An arginine juts from one of the target's β-strands, just behind a tyrosine and ahead of a largely nonpolar stretch. The target was a DUF5615 domain-containing protein from Candidatus Moduliflexus flocculans, and the binder was a 69-residue minibinder. Every structure and every effect on binding described here was computed, not measured.

Target sequence: MNILADECVYQLSVNLLRRWGYSITTAQEVGLAGCPNGEVLRYAQQNQSVFLTQDKDFTDIRIYHPSNYYGIVVLKITLSNQEDVHHVLRECLQTLPIEQLHGTLVIIDRKKYRVIGLLEDSE

Starting binder: MTLAELLRRAGKPFLFDVEHDPSDPRARIFEVVFRFEGGPPEFEVQGRSYDEAIRRARRLLRRLRRAAQ

Predicted complex (target, then binder):
């Protein structure tokens, strides 16, 4: 399972995820630098990849319903909080293997993470 | 939200929302809130793991839907 990072994701975050053993590519690496917000997400969907972004617009489930994607991870990250946010991200991914993010929206901030998805009554 | 309102909505999509603070002294408690998609009603279950909390939420949803039939 690959992670596709949006153009705005800090290089430090990409480097840490690689160091932790995740397969991750960037929008720049696949020739999508400068593309509109949703084009990178569409590429992630087409390639069955987790979409990693810092853009809070992707938390609007009425526009980007989690069930349509292979995982949307939104980092509420700044230069001042990035160490805390990376710690929470690592904890989240240790609790939820990347392959289990299908159909979920994950929001990571400095203290906690949230996982949002469709609650199904089967299985 | 009242039980009557929940029963009227039980056949509609529900969203779960799991929140976890790994720095909290209660870090082994996972709270799952679930609600009607696009609506205000909210229920809460807890578990000692992500999977347990989701299983409890799913079981509660099944019970609510059976009660609405």
């Amino acid at each position: 399972m690959n992670i596709l990072a949006d153009e705005c994701v800090y290089q430090l975050s990409v480097n840490l995820l690689r160091r932790w053993g995740y397969s991750i590519t960037t929008a720049q690496e696949v020739g999508l630098a400068g593309c509109p917000n949703g084009e990178v997400l569409r590429y992630a969907q087409q390639n069955q990849s987790v979409f990693l972004t810092q853009d809070k617009d992707f938390t609007d489930i009425r526009i980007y319903h989690p069930s349509n994607y292979y995982g949307i991870v939104v980092l509420k990250i700044t230069l001042s909080n990035q160490e805390d946010v990376h710690h929470v991200l690592r904890e989240c991914l240790q609790t939820l293997p990347i392959e289990q993010l299908h159909g979920t929206l994950v929001i990571i901030d400095r203290k906690k993470y949230r996982v949002i998805g469709l609650l199904e009554d089967s299985e | 939200m009242t039980l009557a309102e929940l029963l009227r909505r039980a056949g509609k999509p529900f969203l779960f929302d799991v929140e976890h603070d790994p720095s909290d002294p209660r870090a082994r408690i996972f709270e799952v809130v679930f609600r009607f998609e696009g609506g205000p009603p909210e229920f809460e279950v807890q578990g000692r793991s992500y999977d347990e909390a989701i299983r409890r939420a799913r079981r509660l949803l099944r019970r609510l839907r059976r009660a609405a039939q």

In the starting model, the binder's first strand paired with the target's backbone from Y113 to L119, with binder D17 forming a salt bridge to that arginine, R114. Each step mutated the best design so far, called the parent.

## Step 1: L15->T

Binder L15, in the first strand, rested against target L118. The binder bearing L15->T was predicted to fall far short of the parent.

The model could not place this variant with confidence, so its contacts were unknown. Threonine is shorter and more polar than leucine, and probably made a poor partner for L118.

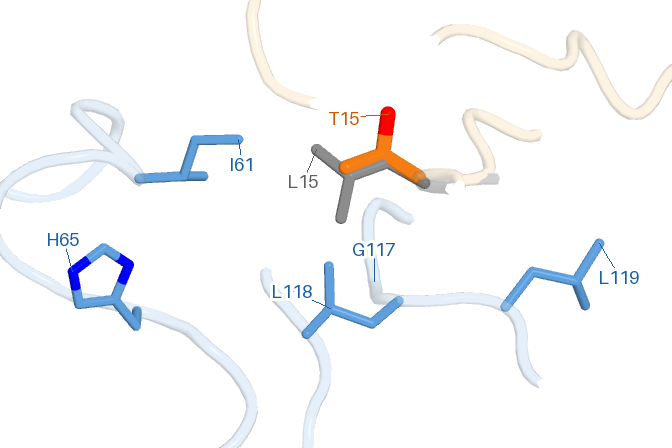
L15->T beside target I61, H65, G117, L118 and L119, with the old side chain in gray, the new one in orange and target residues in blue. Here and below, any dashes link polar atoms that lie close in one sampled model; the text follows the consensus of the predictions, so the two can differ.

## Step 2: F16->V

Binder F16 lay across target V115 through L119 and made a backbone hydrogen bond with G117. F16->V greatly reduced predicted engagement of the target.

Valine kept the hydrogen bond but packed only against L119, which also lost its contact with binder A57. The small side chain apparently could not fill the ring's space.

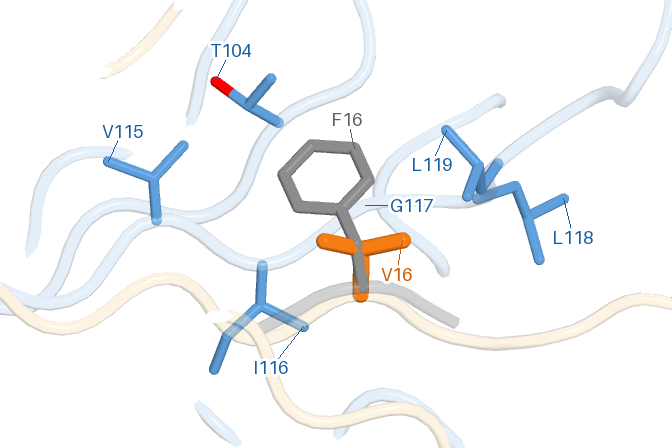
F16->V with target T104 and V115 through L119.

## Step 3: V18->Q

Binder V18 paired with target V115 through a backbone hydrogen bond. The modelled interaction of the V18->Q variant was much weaker than the parent's.

No reliable binding geometry emerged. Valine's branched side chain favors a strand, so a long, flexible glutamine may have unsettled the pairing.

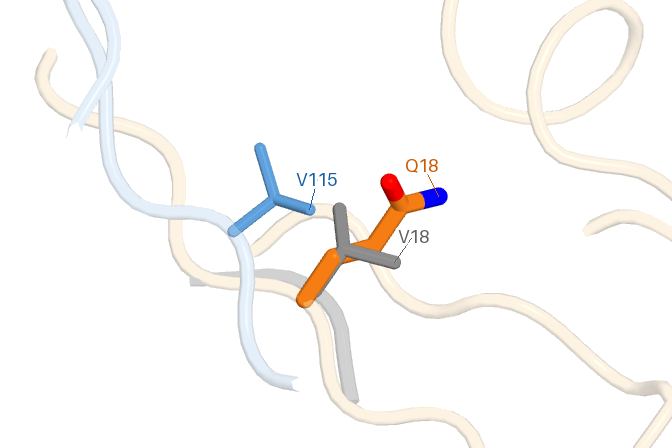
V18->Q with target V115.

## Step 4: F14->Y

Binder F14, at the start of the strand, shared a backbone hydrogen bond with target L119. The binder bearing F14->Y underperformed the parent in the prediction.

Tyrosine kept that bond and added no contact, leaving the cost of its hydroxyl unexplained. The starting design remained the parent.

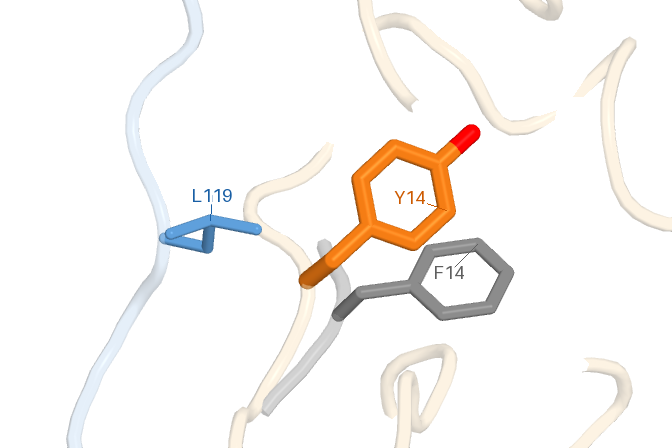
F14->Y with target L119.

## Step 5: K12->P/P13->G/F14->W

In the loop before the binder's strand, K12 had no lasting target contact and P13 grazed target L118, while F14 bonded to the backbone of L119. Together, K12->P/P13->G/F14->W greatly improved predicted engagement, and this variant became the parent.

The binder shifted on the target. P12 packed against target D121, G13 brushed L119, and W14 only skimmed G117 through L119, without the backbone bond. Binder L7, in the first helix, now packed on those three residues, while F16 gave up its packing on V115 through G117. The rebuilt loop may have let the helix reach this nonpolar patch, but no single mutation could be credited.

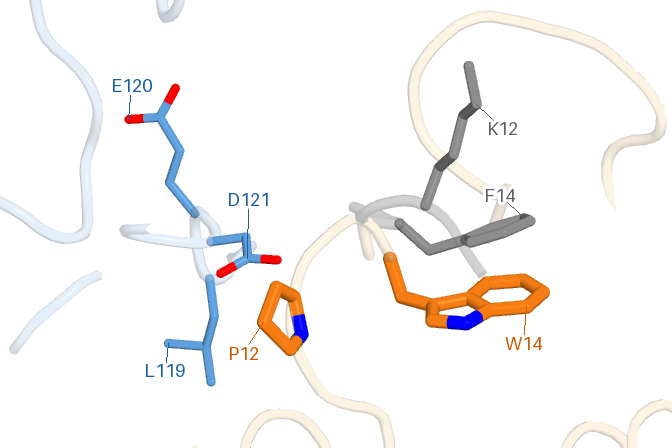
F14->W and K12->P with target L119, E120 and D121.

## Step 6: F16->I

In the new parent, binder F16 held the target through its backbone hydrogen bond with G117. The F16->I variant lost predicted binding strength.

The bond survived, but binder P12 came away from target D121. With both valine and isoleucine faring poorly here, the ring probably helped support the binder's shape even where it did little packing on the target.

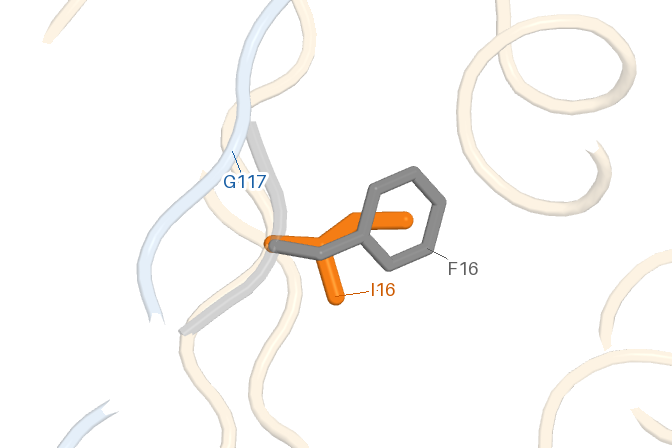
F16->I with target G117.

## Step 7: H20->V

Binder H20 engaged target Y113 through backbone pairing, a further hydrogen bond and packing. The binder bearing H20->V was predicted to do worse than the parent.

Valine kept the pairing and packing but lost the additional bond, as expected of a side chain without polar atoms. The binder also moved: L7 left target G117 through L119, and W14 and F16 took up contacts like those of the starting design. Histidine's polar contact likely helped hold the newer arrangement.

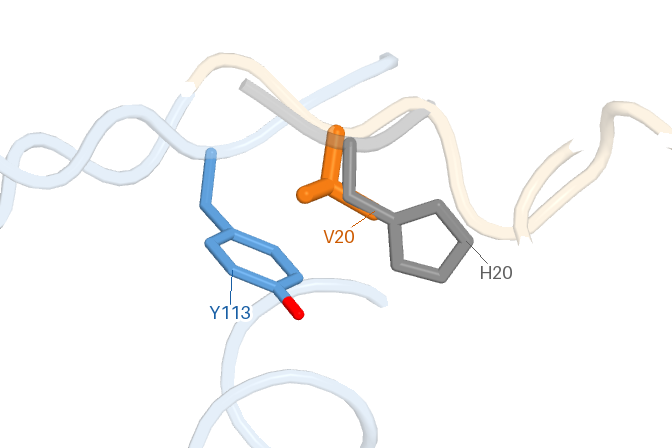
H20->V with target Y113.

## Step 8: P12->E/L15->M/V18->A

Binder P12 packed on target D121, L15 on I116 and L118, and V18 paired with V115. Predicted engagement fell with P12->E/L15->M/V18->A.

E12 made no stable contact, M15 touched target H65, G117 and L118, and A18 kept the backbone bond. Again the binder shifted and L7 lost its patch. A looser loop or a weaker strand could have been responsible, but the mutations could not be separated.

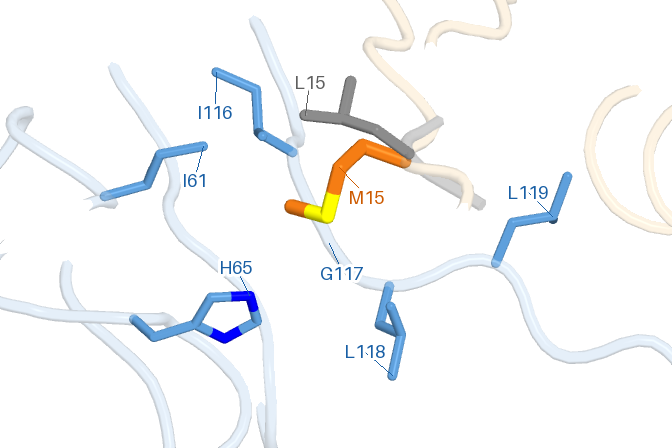
L15->M with target I61, H65 and I116 through L119.

## Step 9: L7->A/P12->L/E19->V

Binder L7 covered target G117 through L119, and P12 touched D121. E19 packed against K112 and R114, forming a salt bridge with K112. The L7->A/P12->L/E19->V variant was modelled as binding far more weakly than the parent.

A7 no longer held the target, L12 lay against L118, and V19 kept the packing without the salt bridge. As the binder shifted, H20 lost its extra hydrogen bond to target Y113, and binder D21 lost a salt bridge with K111. Losses at both ends of the strand probably added up.

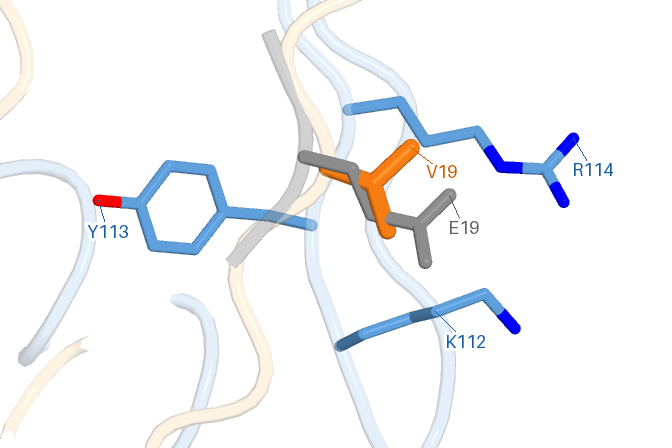
E19->V with target K112, Y113 and R114.

## Step 10: D17->E

Binder D17 formed the salt bridge with target R114 and packed on I116. The binder bearing D17->E was predicted to perform far below the parent.

Glutamate made the same contacts, so they did not explain the drop. Its extra methylene may have fitted awkwardly between the two target side chains. Keeping the charge was not enough.

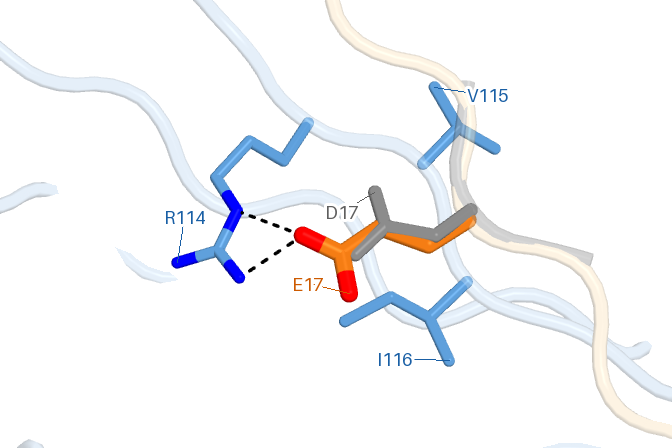
D17->E with target R114, V115 and I116.

## Step 11: V18->M

Binder V18 still paired with the backbone of target V115. V18->M sharply lowered predicted engagement.

Methionine kept the bond and added packing on V115. Binder F16 gained contact with V115 and G117, but D17 lost I116. Glutamine, methionine and, in combination, alanine had all fared poorly here, suggesting a need for valine's compact, branched shape.

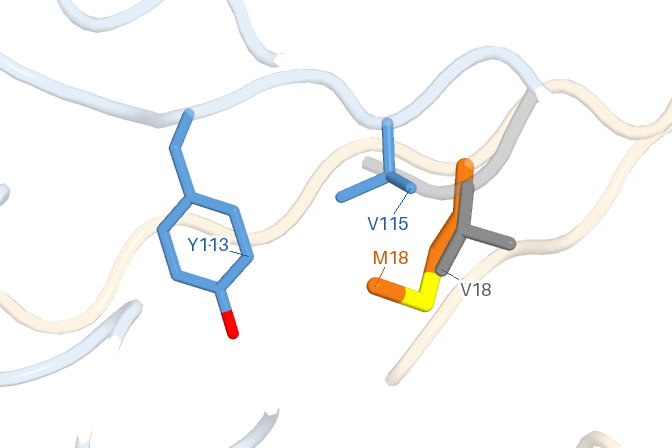
V18->M with target Y113 and V115.

## Step 12: P22->T

Binder P22, in the loop after the strand, leaned on target E91. The P22->T variant gained predicted binding strength and became the parent.

Threonine kept E91, added packing on Y113, and bonded to the backbone of target K111 through both its own backbone and its side chain. Binder S23 also reached K111, while D21 lost its packing and salt bridge there. Proline lacks an amide hydrogen and a hydroxyl, so threonine likely helped by extending the hydrogen bonding along the target's edge.

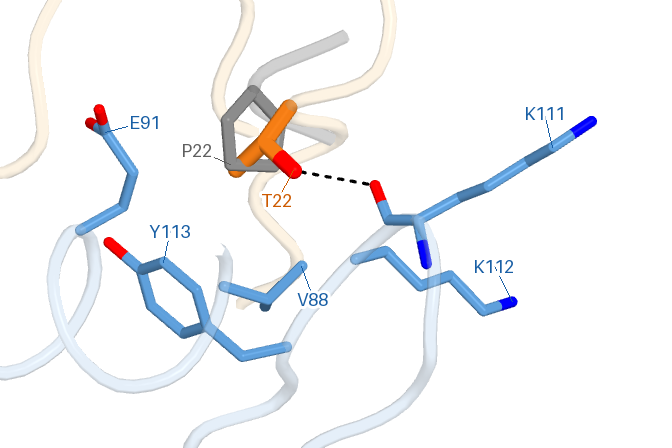
P22->T with target V88, E91, K111, K112 and Y113.

## Step 13: A4->L/L7->V/E19->R

In the binder's first helix, A4 had no regular target contact and L7 covered target G117 through L119. E19 lay against K112 and R114, bridging to K112. The binder bearing A4->L/L7->V/E19->R was predicted to perform like the parent, which was retained.

L4 reached target H102, V7 kept the patch, and binder P12 gained L119. R19 lost the salt bridge and brought a positive charge close to R114. Either that bridge mattered little or the new packing offset its loss.

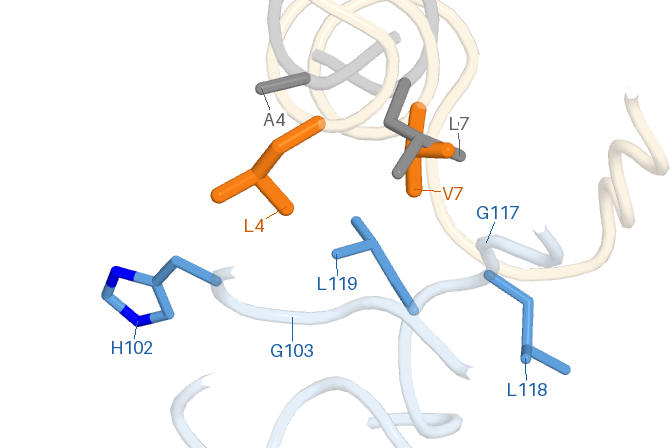
L7->V and A4->L with target H102, G103 and G117 through L119.

## Step 14: G39->E

Binder G39 sat in a loop with no persistent target contact. G39->E left predicted engagement about the same, and the parent stayed.

Glutamate found no partner either, as suited a position away from the interface.

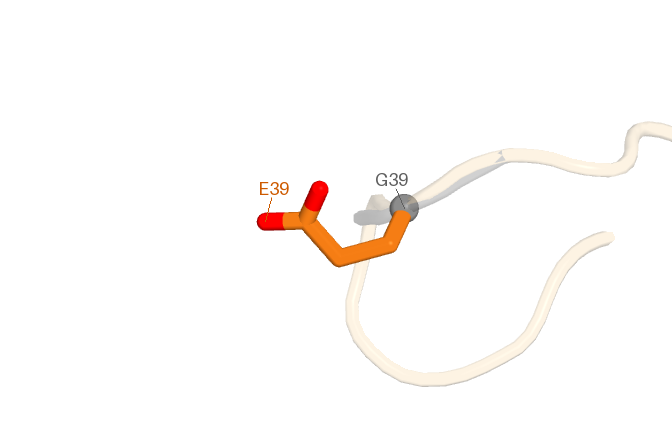
G39->E, with no target residue near enough to be drawn.

## Step 15: R8->K/L15->T/H20->V

Binder R8, in the first helix, grazed target L119. L15 packed on I116 and L118, and H20 bonded to and packed on Y113. The modelled interaction of the R8->K/L15->T/H20->V variant was far weaker than the parent's.

K8 still grazed L119, T15 kept only L118, and V20 lost the extra hydrogen bond. Binder R28 gained a salt bridge with target E91, but L7 lost L119, T22 lost E91 and S23 lost K111. L15->T and H20->V had each been unfavorable alone in earlier parents, and probably explained much of the decline.

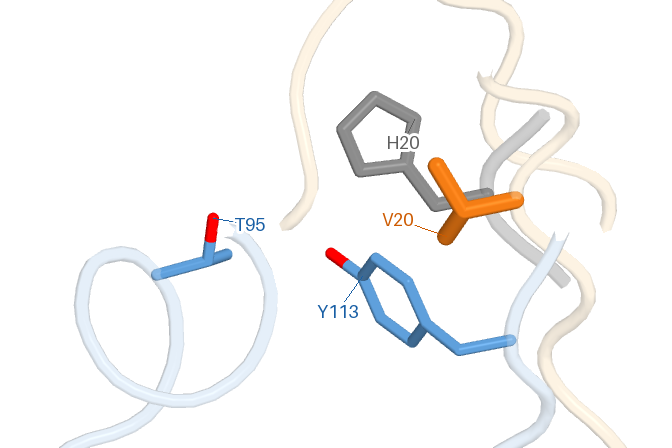
H20->V with target T95 and Y113.

## Step 16: L7->V

Binder L7 lay on target G117, L118 and L119. The binder bearing L7->V was predicted to match the parent and was not carried forward.

Valine kept all three contacts, and binder P12 again reached L119. The patch apparently accepted either branched nonpolar side chain.

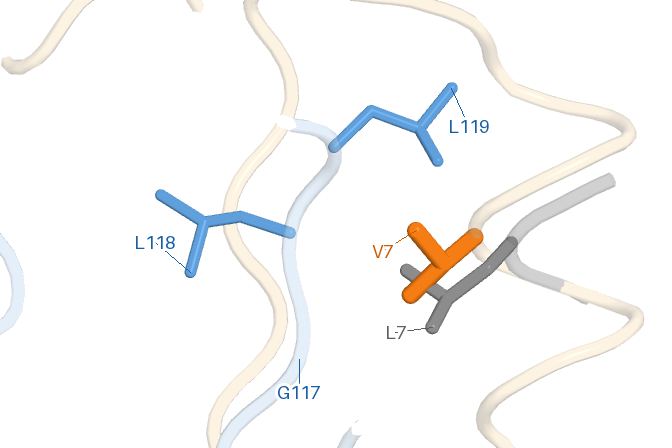
L7->V with target G117, L118 and L119.

## Step 17: L15->I

Binder L15 rested on target I116 and L118. With L15->I, predicted engagement was comparable to that of the parent, which stayed in place.

Isoleucine kept L118 but not I116, and binder S23 lost K111. Since isoleucine branches at the same carbon as threonine, threonine's problem was more likely its polarity or smaller size than its branching.

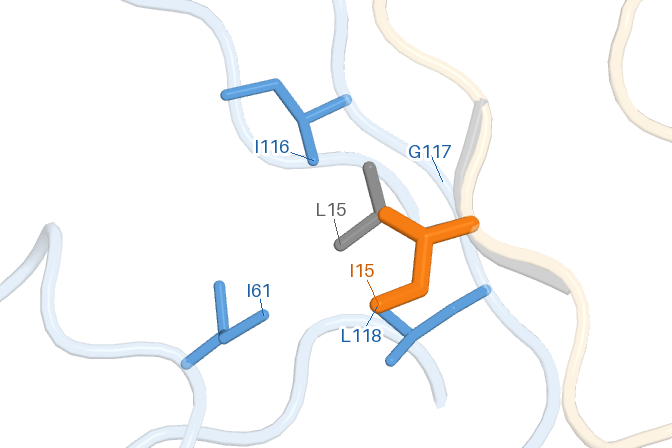
L15->I with target I61, I116, G117 and L118.

## What the target asked of a binder

The best design came from step 12 and carried K12->P/P13->G/F14->W/P22->T. It was predicted to bind far better than the starting design, with a confidently modelled interface.

Final binder: MTLAELLRRAGPGWLFDVEHDTSDPRARIFEVVFRFEGGPPEFEVQGRSYDEAIRRARRLLRRLRRAAQ

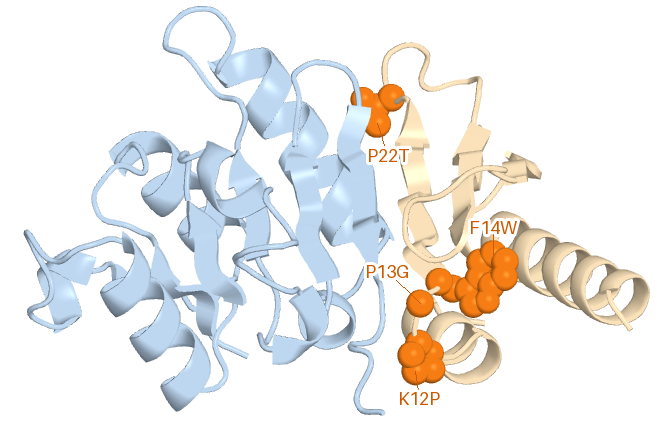
The final complex, with the target in pale blue, the binder in pale orange and the side chains changed from the start as orange spheres.

The predictions favored a binder strand paired with the target's edge, with F16, V18, H20 and T22 bonding to the backbones of target G117, V115, Y113 and K111. They preferred phenylalanine at binder position 16, valine at 18, aspartate at 17 against target R114, and histidine at 20 for its extra bond to Y113. At 22, they favored threonine, which could donate hydrogen bonds where proline could not.

Near target L118, the predictions favored nonpolar cover: leucine or isoleucine at binder position 15, and leucine or valine at 7, accompanied by P12, G13 and W14 as a set. Binder T2 on target Q100, and F30 and Y50 on T95, rounded out the interface but were never varied. Position 39 tolerated a charge, and position 19 tolerated charge reversal alongside other mutations.

The changes to avoid, by these predictions, were threonine at 15, smaller aliphatic residues at 16, glutamate at 17, long flexible side chains at 18, valine at 20 and, in the starting design, tyrosine at 14. Along the paired strand, the models favored a close fit of shape and length, which neither a conserved charge nor added contacts guaranteed.